# Editing a nanobody against a helix-turn-helix regulator

The target was a helix-turn-helix transcriptional regulator from Actinomycetes.

Target sequence: MADEEAPWTVVEVARRLGVTEATVRSYRWRGVLPPASYIGRTPVWDPSIIEEWIRSRPGRGAGGGPKRRG

Starting nanobody, numbered sequentially along the chain: QVQLQESGGGLVQAGGSLRLSCTTSGLTSSFYLVSWFRQAPGEEREFVGAIDLRTDETDYADSVKGRFTISRDNAKNTFYLQMNSLKTEDTAVYYCAATERGRGGYLPNKYYWGQGTQVTVSS

All structures and effects on binding here were computed predictions, presumably reasonable guesses but never measured.

## Round 1: p.Tyr32Phe

Against the starting design, p.Tyr32Phe was predicted to lose heavily on binding. In the binder's CDR1 loop, Tyr32 had hydrogen-bonded to the backbone of target Leu33 and rested against target Pro35. Phenylalanine kept the ring without the hydroxyl, but the variant could not be placed reliably on the target, leaving the cause of so large a loss uncertain. The starting sequence remained the working design.

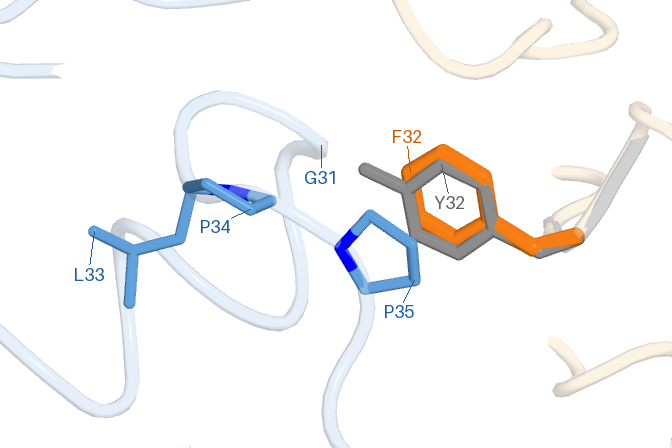
Close-up of p.Tyr32Phe laid onto the earlier design's pose, with the old side chain gray, the new one orange, and target Gly31, Leu33, Pro34 and Pro35 blue. The close-ups each come from a single predicted structure, whose polar contacts are dashed; the text goes by what most predictions agree on, which may be fewer bonds.

## Round 2: p.Asn109Val

Predicted affinity with p.Asn109Val was severely compromised. Asn109, in the binder's CDR3, had hydrogen-bonded to the backbone of target Gly31 and Leu33. Exposed backbone suits an amide partner, whereas valine's side chain cannot form hydrogen bonds. That plausibly explained why no dependable complex emerged, and the edit was dropped.

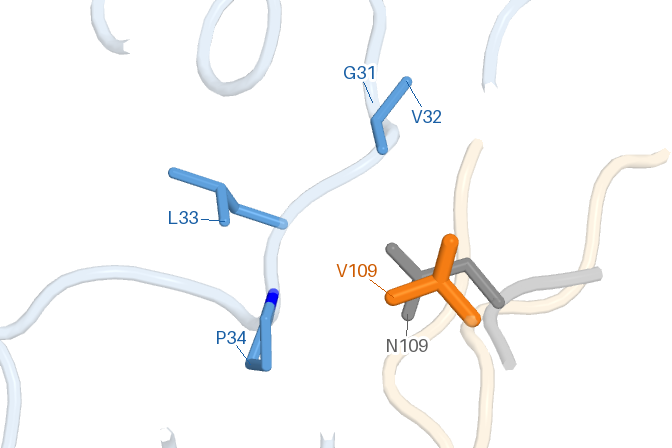
Close-up of p.Asn109Val with target Gly31, Val32, Leu33 and Pro34.

## Round 3: p.Ala50Val

Owing to p.Ala50Val, the modelled complex weakened greatly. The methyl group of Ala50, in the binder's CDR2, had lain against target Trp29. Valine's branched side chain may have crowded that large ring, although the variant's placement was too uncertain to confirm this. Alanine stayed.

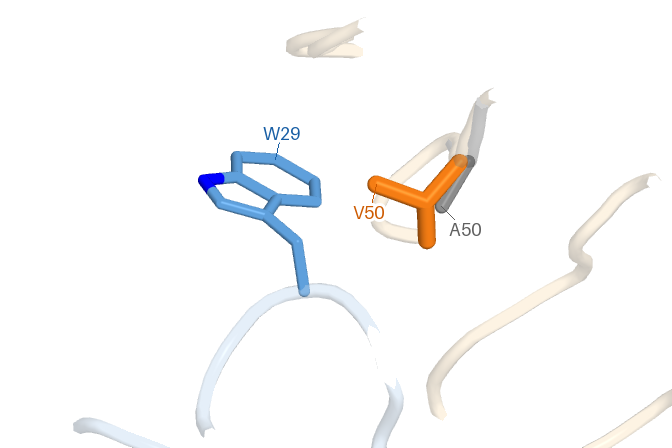
Close-up of p.Ala50Val laid onto the earlier design's pose, beside target Trp29.

## Round 4: p.Tyr106Asn

Against the working design, p.Tyr106Asn lost on predicted binding. Binder Tyr106, in CDR3, had leaned against Glu52 and Trp53 on a target helix, while asparagine made no lasting contact. The short polar side chain probably lacked the reach and broad surface of the ring, and tyrosine was retained.

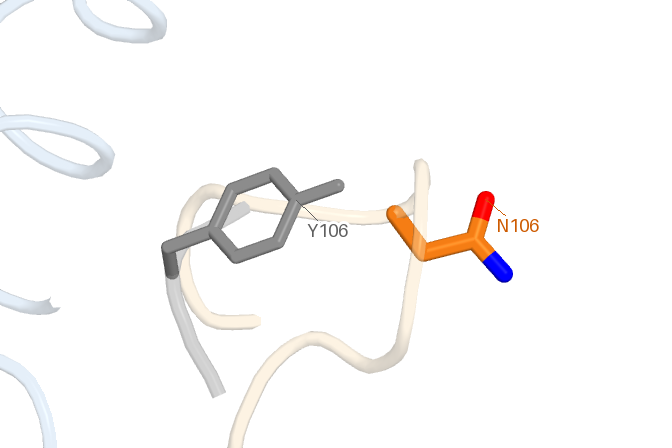
Close-up of p.Tyr106Asn, with the old binder laid onto the new pose and no target residue near enough to draw.

## Round 5: p.Tyr111Arg

Predicted affinity with p.Tyr111Arg improved. In the binder's CDR3, Tyr111 had touched target Gly31 and hydrogen-bonded to the backbone of target Gly31 and Val32. Arginine bonded to the backbone of target Arg30 instead. Its long, flexible side chain ends in hydrogen-bond donors, which may have suited a backbone carbonyl at the end of this helix. The edit entered the working design.

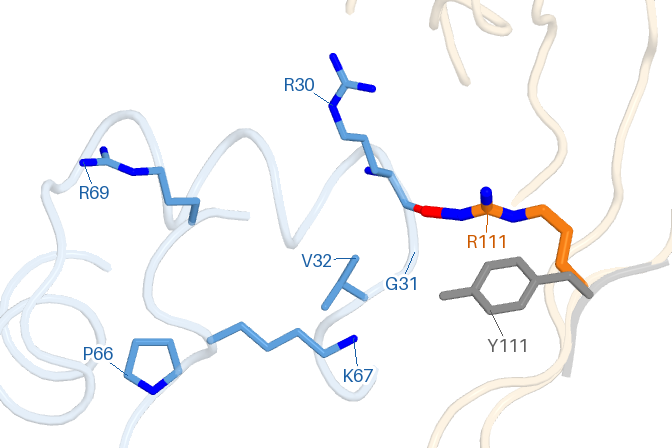
Close-up of p.Tyr111Arg with target Arg30, Gly31, Val32, Pro66, Lys67 and Arg69.

## Round 6: p.Glu57Ile

With p.Glu57Ile, the computed complex weakened. Binder Glu57, in CDR2, had formed a salt bridge with target Arg28 and touched target Trp29. Isoleucine lay against target Trp29, Tyr38 and Arg41, and binder Asp59 gained a hydrogen bond to that tryptophan. The new contacts apparently did not repay the lost charge pair, so glutamate stayed.

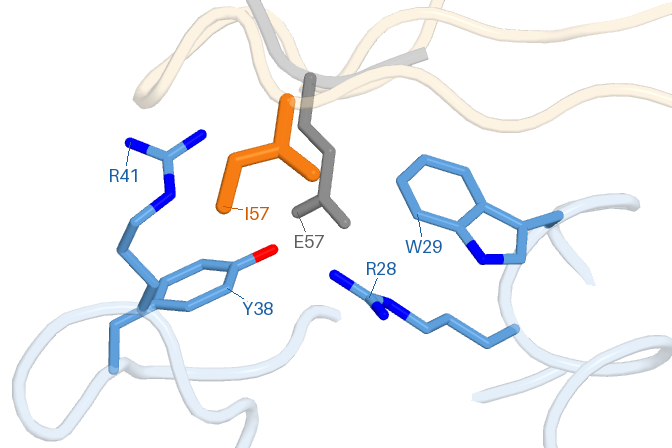
Close-up of p.Glu57Ile with target Arg28, Trp29, Tyr38 and Arg41.

## Round 7: p.Pro108Gly

Compared with the working design, p.Pro108Gly was expected to bind far less well. Binder Pro108, in CDR3, had only grazed target Ser56 and Pro58. Glycine held no consistent contact, and a hydrogen bond from the backbone of binder Tyr106 to target Ser56 disappeared. Proline restricts a backbone and glycine frees it, so Pro108 probably served by shaping the loop. It was kept.

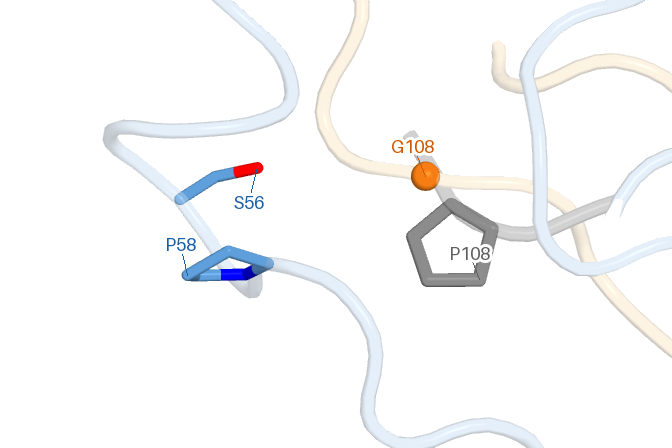
Close-up of p.Pro108Gly with target Ser56 and Pro58.

## Round 8: p.Leu33Phe

Computed affinity with p.Leu33Phe fell sharply. The binder's own Leu33, in CDR1, had nestled against target Trp29, but the phenylalanine variant found no trustworthy binding position. Both residues are hydrophobic, which suggested a problem with the size or shape of the rigid ring. The edit was discarded.

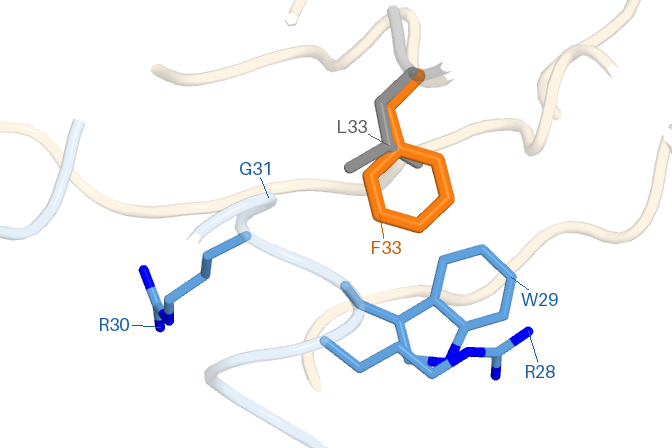
Close-up of p.Leu33Phe with target Arg28, Trp29, Arg30 and Gly31.

## Round 9: p.Arg111Asp

Owing to p.Arg111Asp, the predicted complex became much weaker. Binder Arg111 had reached the backbone of target Arg30, whereas the variant's contacts could not be established. Aspartate is short, negatively charged and unable to donate a side-chain hydrogen bond, so it was presumably a poor partner for backbone carbonyls. Arginine remained.

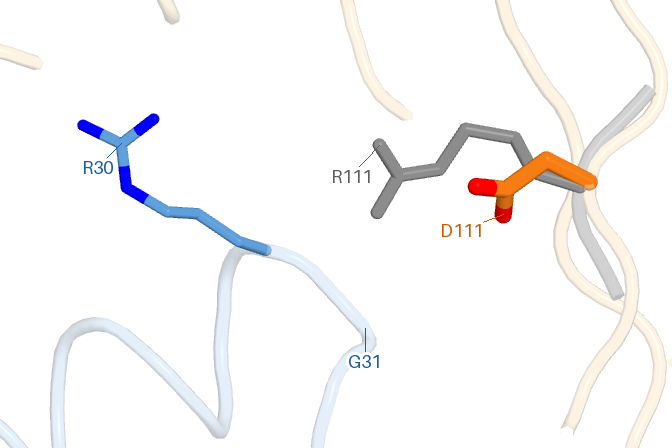
Close-up of p.Arg111Asp laid onto the earlier design's pose, with target Arg30 and Gly31.

## Round 10: p.Gly105Lys

Against the working design, p.Gly105Lys lost by a wide margin on modelled binding. Binder Gly105, in CDR3, had just brushed target Pro34 and Ile49, and the lysine variant had no reliable placement. A long charged side chain may not have fitted, or the loop may have needed backbone angles that favor glycine. The edit was set aside.

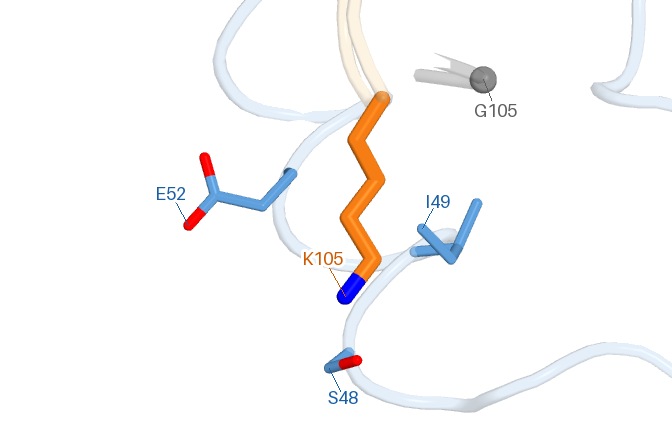
Close-up of p.Gly105Lys laid onto the earlier design's pose, with target Ser48, Ile49 and Glu52.

## Round 11: p.Ala50Phe

Expected affinity with p.Ala50Phe was badly compromised. The contact between binder Ala50 and target Trp29 gave way to an ill-defined complex. Aromatic rings can stack on tryptophan, but they need room, and this result, like that for valine, suggested there was little. The working design was unchanged.

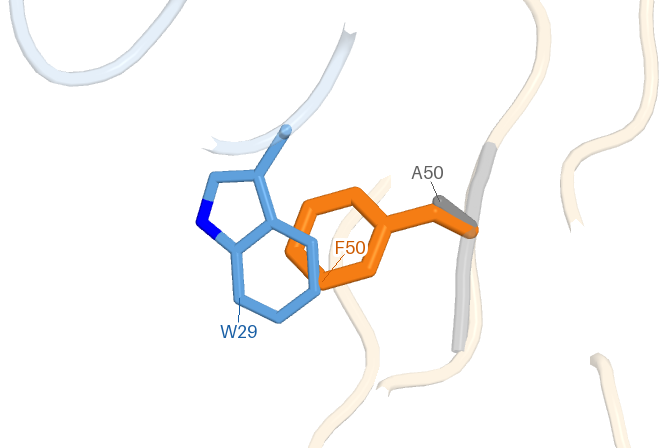
Close-up of p.Ala50Phe laid onto the earlier design's pose, beside target Trp29.

## Round 12: p.Ala50Asn

With p.Ala50Asn, the modelled complex weakened severely. A polar amide replaced the binder's methyl group beside target Trp29, and again no convincing arrangement emerged. Branched, aromatic and polar replacements had now all fared poorly, pointing to their shared extra bulk as the likely cause. Alanine was retained.

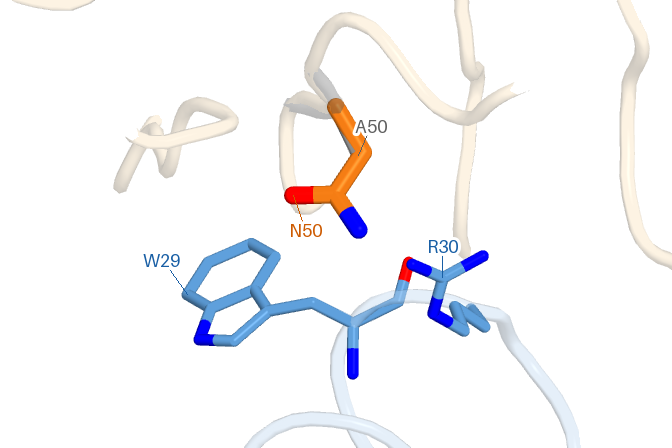
Close-up of p.Ala50Asn laid onto the earlier design's pose, with target Trp29 and Arg30.

## Round 13: p.Tyr32Val

Relative to the working design, p.Tyr32Val was predicted to lose on binding. Binder Val32 still touched target Pro35 but lacked tyrosine's hydrogen bond to the backbone of target Leu33. Proline sits well against a flat aromatic face, which the small, branched valine probably could not imitate. The edit was not kept.

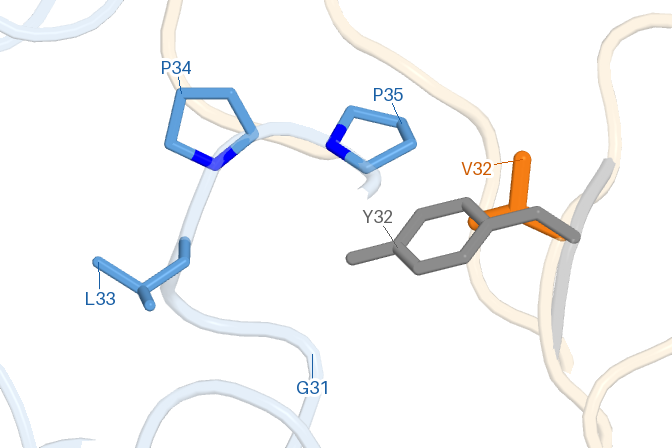
Close-up of p.Tyr32Val with target Gly31, Leu33, Pro34 and Pro35.

## Round 14: p.Asn109Val

Predicted affinity with p.Asn109Val, now in a binder carrying Arg111, was again greatly reduced. This time valine could be placed, against target Val32. Asparagine's hydrogen bonds to the backbone of target Gly31 and Leu33 were gone, as was the bond from the binder's Tyr106 backbone to target Ser56. Hydrophobic contact seemed a poor substitute for the amide's anchoring of CDR3, and asparagine stayed.

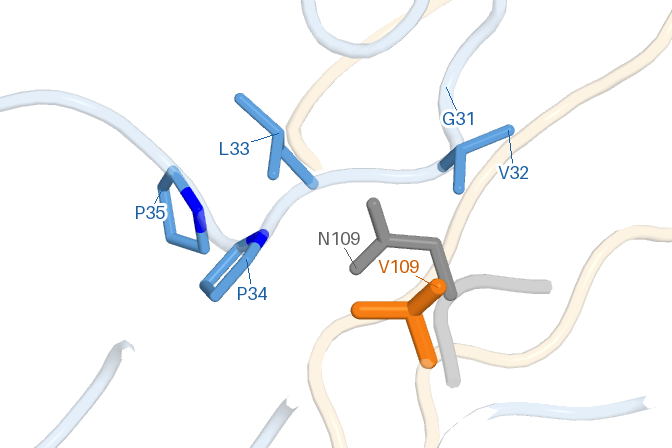
Close-up of p.Asn109Val with target Gly31 through Pro35.

## Round 15: p.Tyr32Leu

Owing to p.Tyr32Leu, the computed complex weakened. Leucine preserved the contact with target Pro35 but gave up the hydrogen bond to the target's Leu33 backbone. Elsewhere, binder Asp52 gained a salt bridge with target Arg28. Even with that gain, a larger aliphatic side chain apparently could not replace the aromatic one, and the edit was dropped.

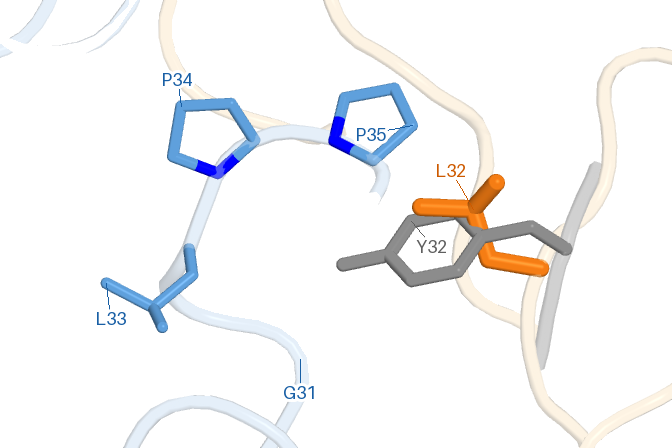
Close-up of p.Tyr32Leu with target Gly31, Leu33, Pro34 and Pro35.

## Round 16: p.Thr58Val

Against the working design, p.Thr58Val roughly tied on predicted binding. At this CDR2 position in the binder, threonine and valine both made only glancing contact with target Trp29. They have similar shapes, and the hydroxyl seemed to contribute little. Threonine remained in the working design.

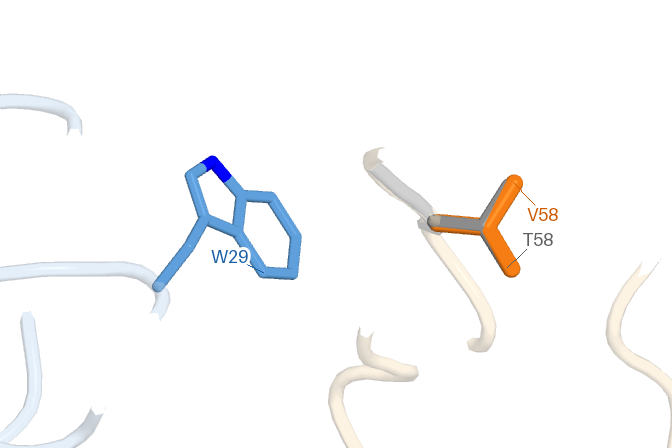
Close-up of p.Thr58Val with target Trp29.

## Round 17: p.Leu107Pro

Modelled affinity with p.Leu107Pro was compromised. Binder Leu107, in CDR3, had scarcely reached target Ser56, while proline settled against target Glu52 and Trp53. The salt bridge from binder Asp52 to target Arg28 also appeared, but the backbone of binder Tyr106 lost its hydrogen bond to target Ser56. Proline may have bent the loop unfavorably, and leucine was kept.

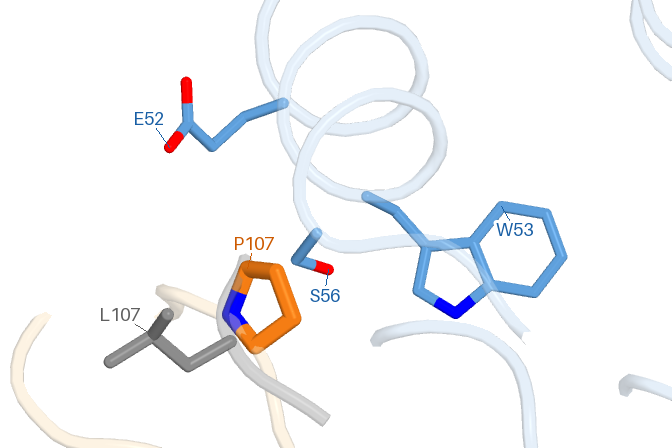
Close-up of p.Leu107Pro with target Glu52, Trp53 and Ser56.

## Round 18: p.Tyr32Phe

With p.Tyr32Phe, this time alongside binder Arg111, the predicted complex strengthened. Phenylalanine stayed against target Pro35 without the hydrogen bond to the target's Leu33 backbone, and binder Asp52 gained the salt bridge with target Arg28. That bridge had also appeared with leucine here, so keeping the aromatic ring probably mattered. The edit joined the working design.

The same edit had done very poorly in round 1, when the binder differed only in having Tyr111. Tyrosine at 111 had engaged the same target loop as binder position 32, so the positions may have been coupled, though the contacts did not explain the reversal.

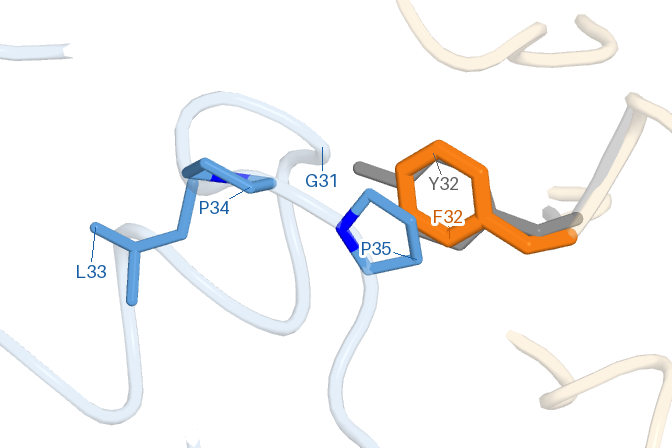
Close-up of p.Tyr32Phe with target Gly31, Leu33, Pro34 and Pro35.

## Round 19: p.Leu33Phe

Against the working design, now carrying Phe32 and Arg111, p.Leu33Phe was expected to lose on binding. Where binder Leu33 had touched target Trp29, phenylalanine spread across target Arg28, Trp29 and Gly31. The loss was milder than in round 8, but the ring presumably still fitted less well despite its wider contact. Leucine stayed.

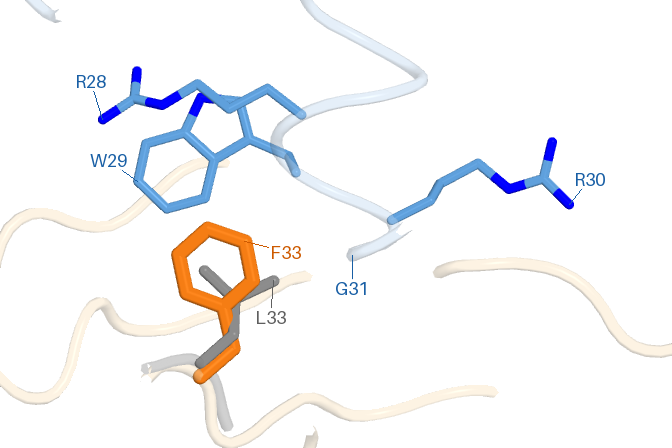
Close-up of p.Leu33Phe with target Arg28, Trp29, Arg30 and Gly31.

## The final design

The best design overall carried p.Tyr32Phe + p.Tyr111Arg. It was predicted to bind far better than the starting nanobody, with moderate confidence in the modelled interface.

Final sequence: QVQLQESGGGLVQAGGSLRLSCTTSGLTSSFFLVSWFRQAPGEEREFVGAIDLRTDETDYADSVKGRFTISRDNAKNTFYLQMNSLKTEDTAVYYCAATERGRGGYLPNKRYWGQGTQVTVSS

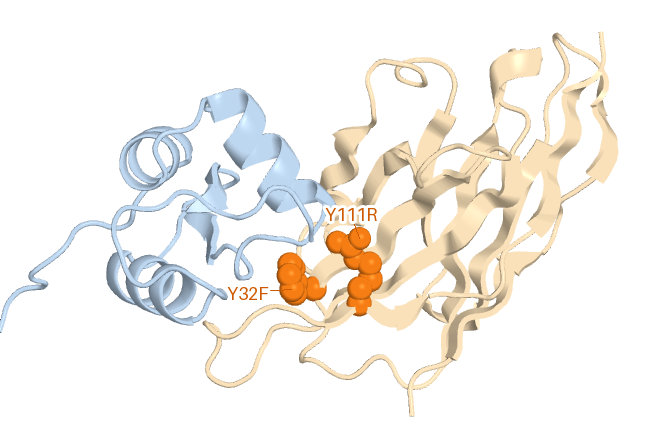
The whole final complex, with the target pale blue, the binder pale orange, and the side chains from p.Tyr32Phe + p.Tyr111Arg as orange spheres.

## What the target wanted from a binder

The predictions favored a close fit around target Trp29, with a small alanine at binder position 50 and leucine rather than phenylalanine at 33. Binder Phe47 and Asp59 also lined this tryptophan but were never edited. Beside it, target Arg28 paired with binder Asp52 and Glu57, and the acid at 57 was preferred to a hydrophobic replacement.

From target Arg30 to Pro35, the predictions favored side chains that hydrogen-bonded to exposed backbone, namely binder Asn109 and Arg111, together with an aromatic ring at binder position 32. Phenylalanine was the better ring only once Arg111 was present. At target Glu52, Trp53 and Ser56, they favored binder Tyr106, in a loop probably shaped by Gly105, Leu107 and Pro108.

The changes to avoid in the binder were added bulk at 33, 50 or 105, loss of the ring at 32 or 106, a hydrophobic residue at 57 or 109, an acid at 111, and adding proline at 107 or removing it at 108. Extra contact alone did not reliably improve predicted binding, especially when it cost a salt bridge or a hydrogen bond from CDR3.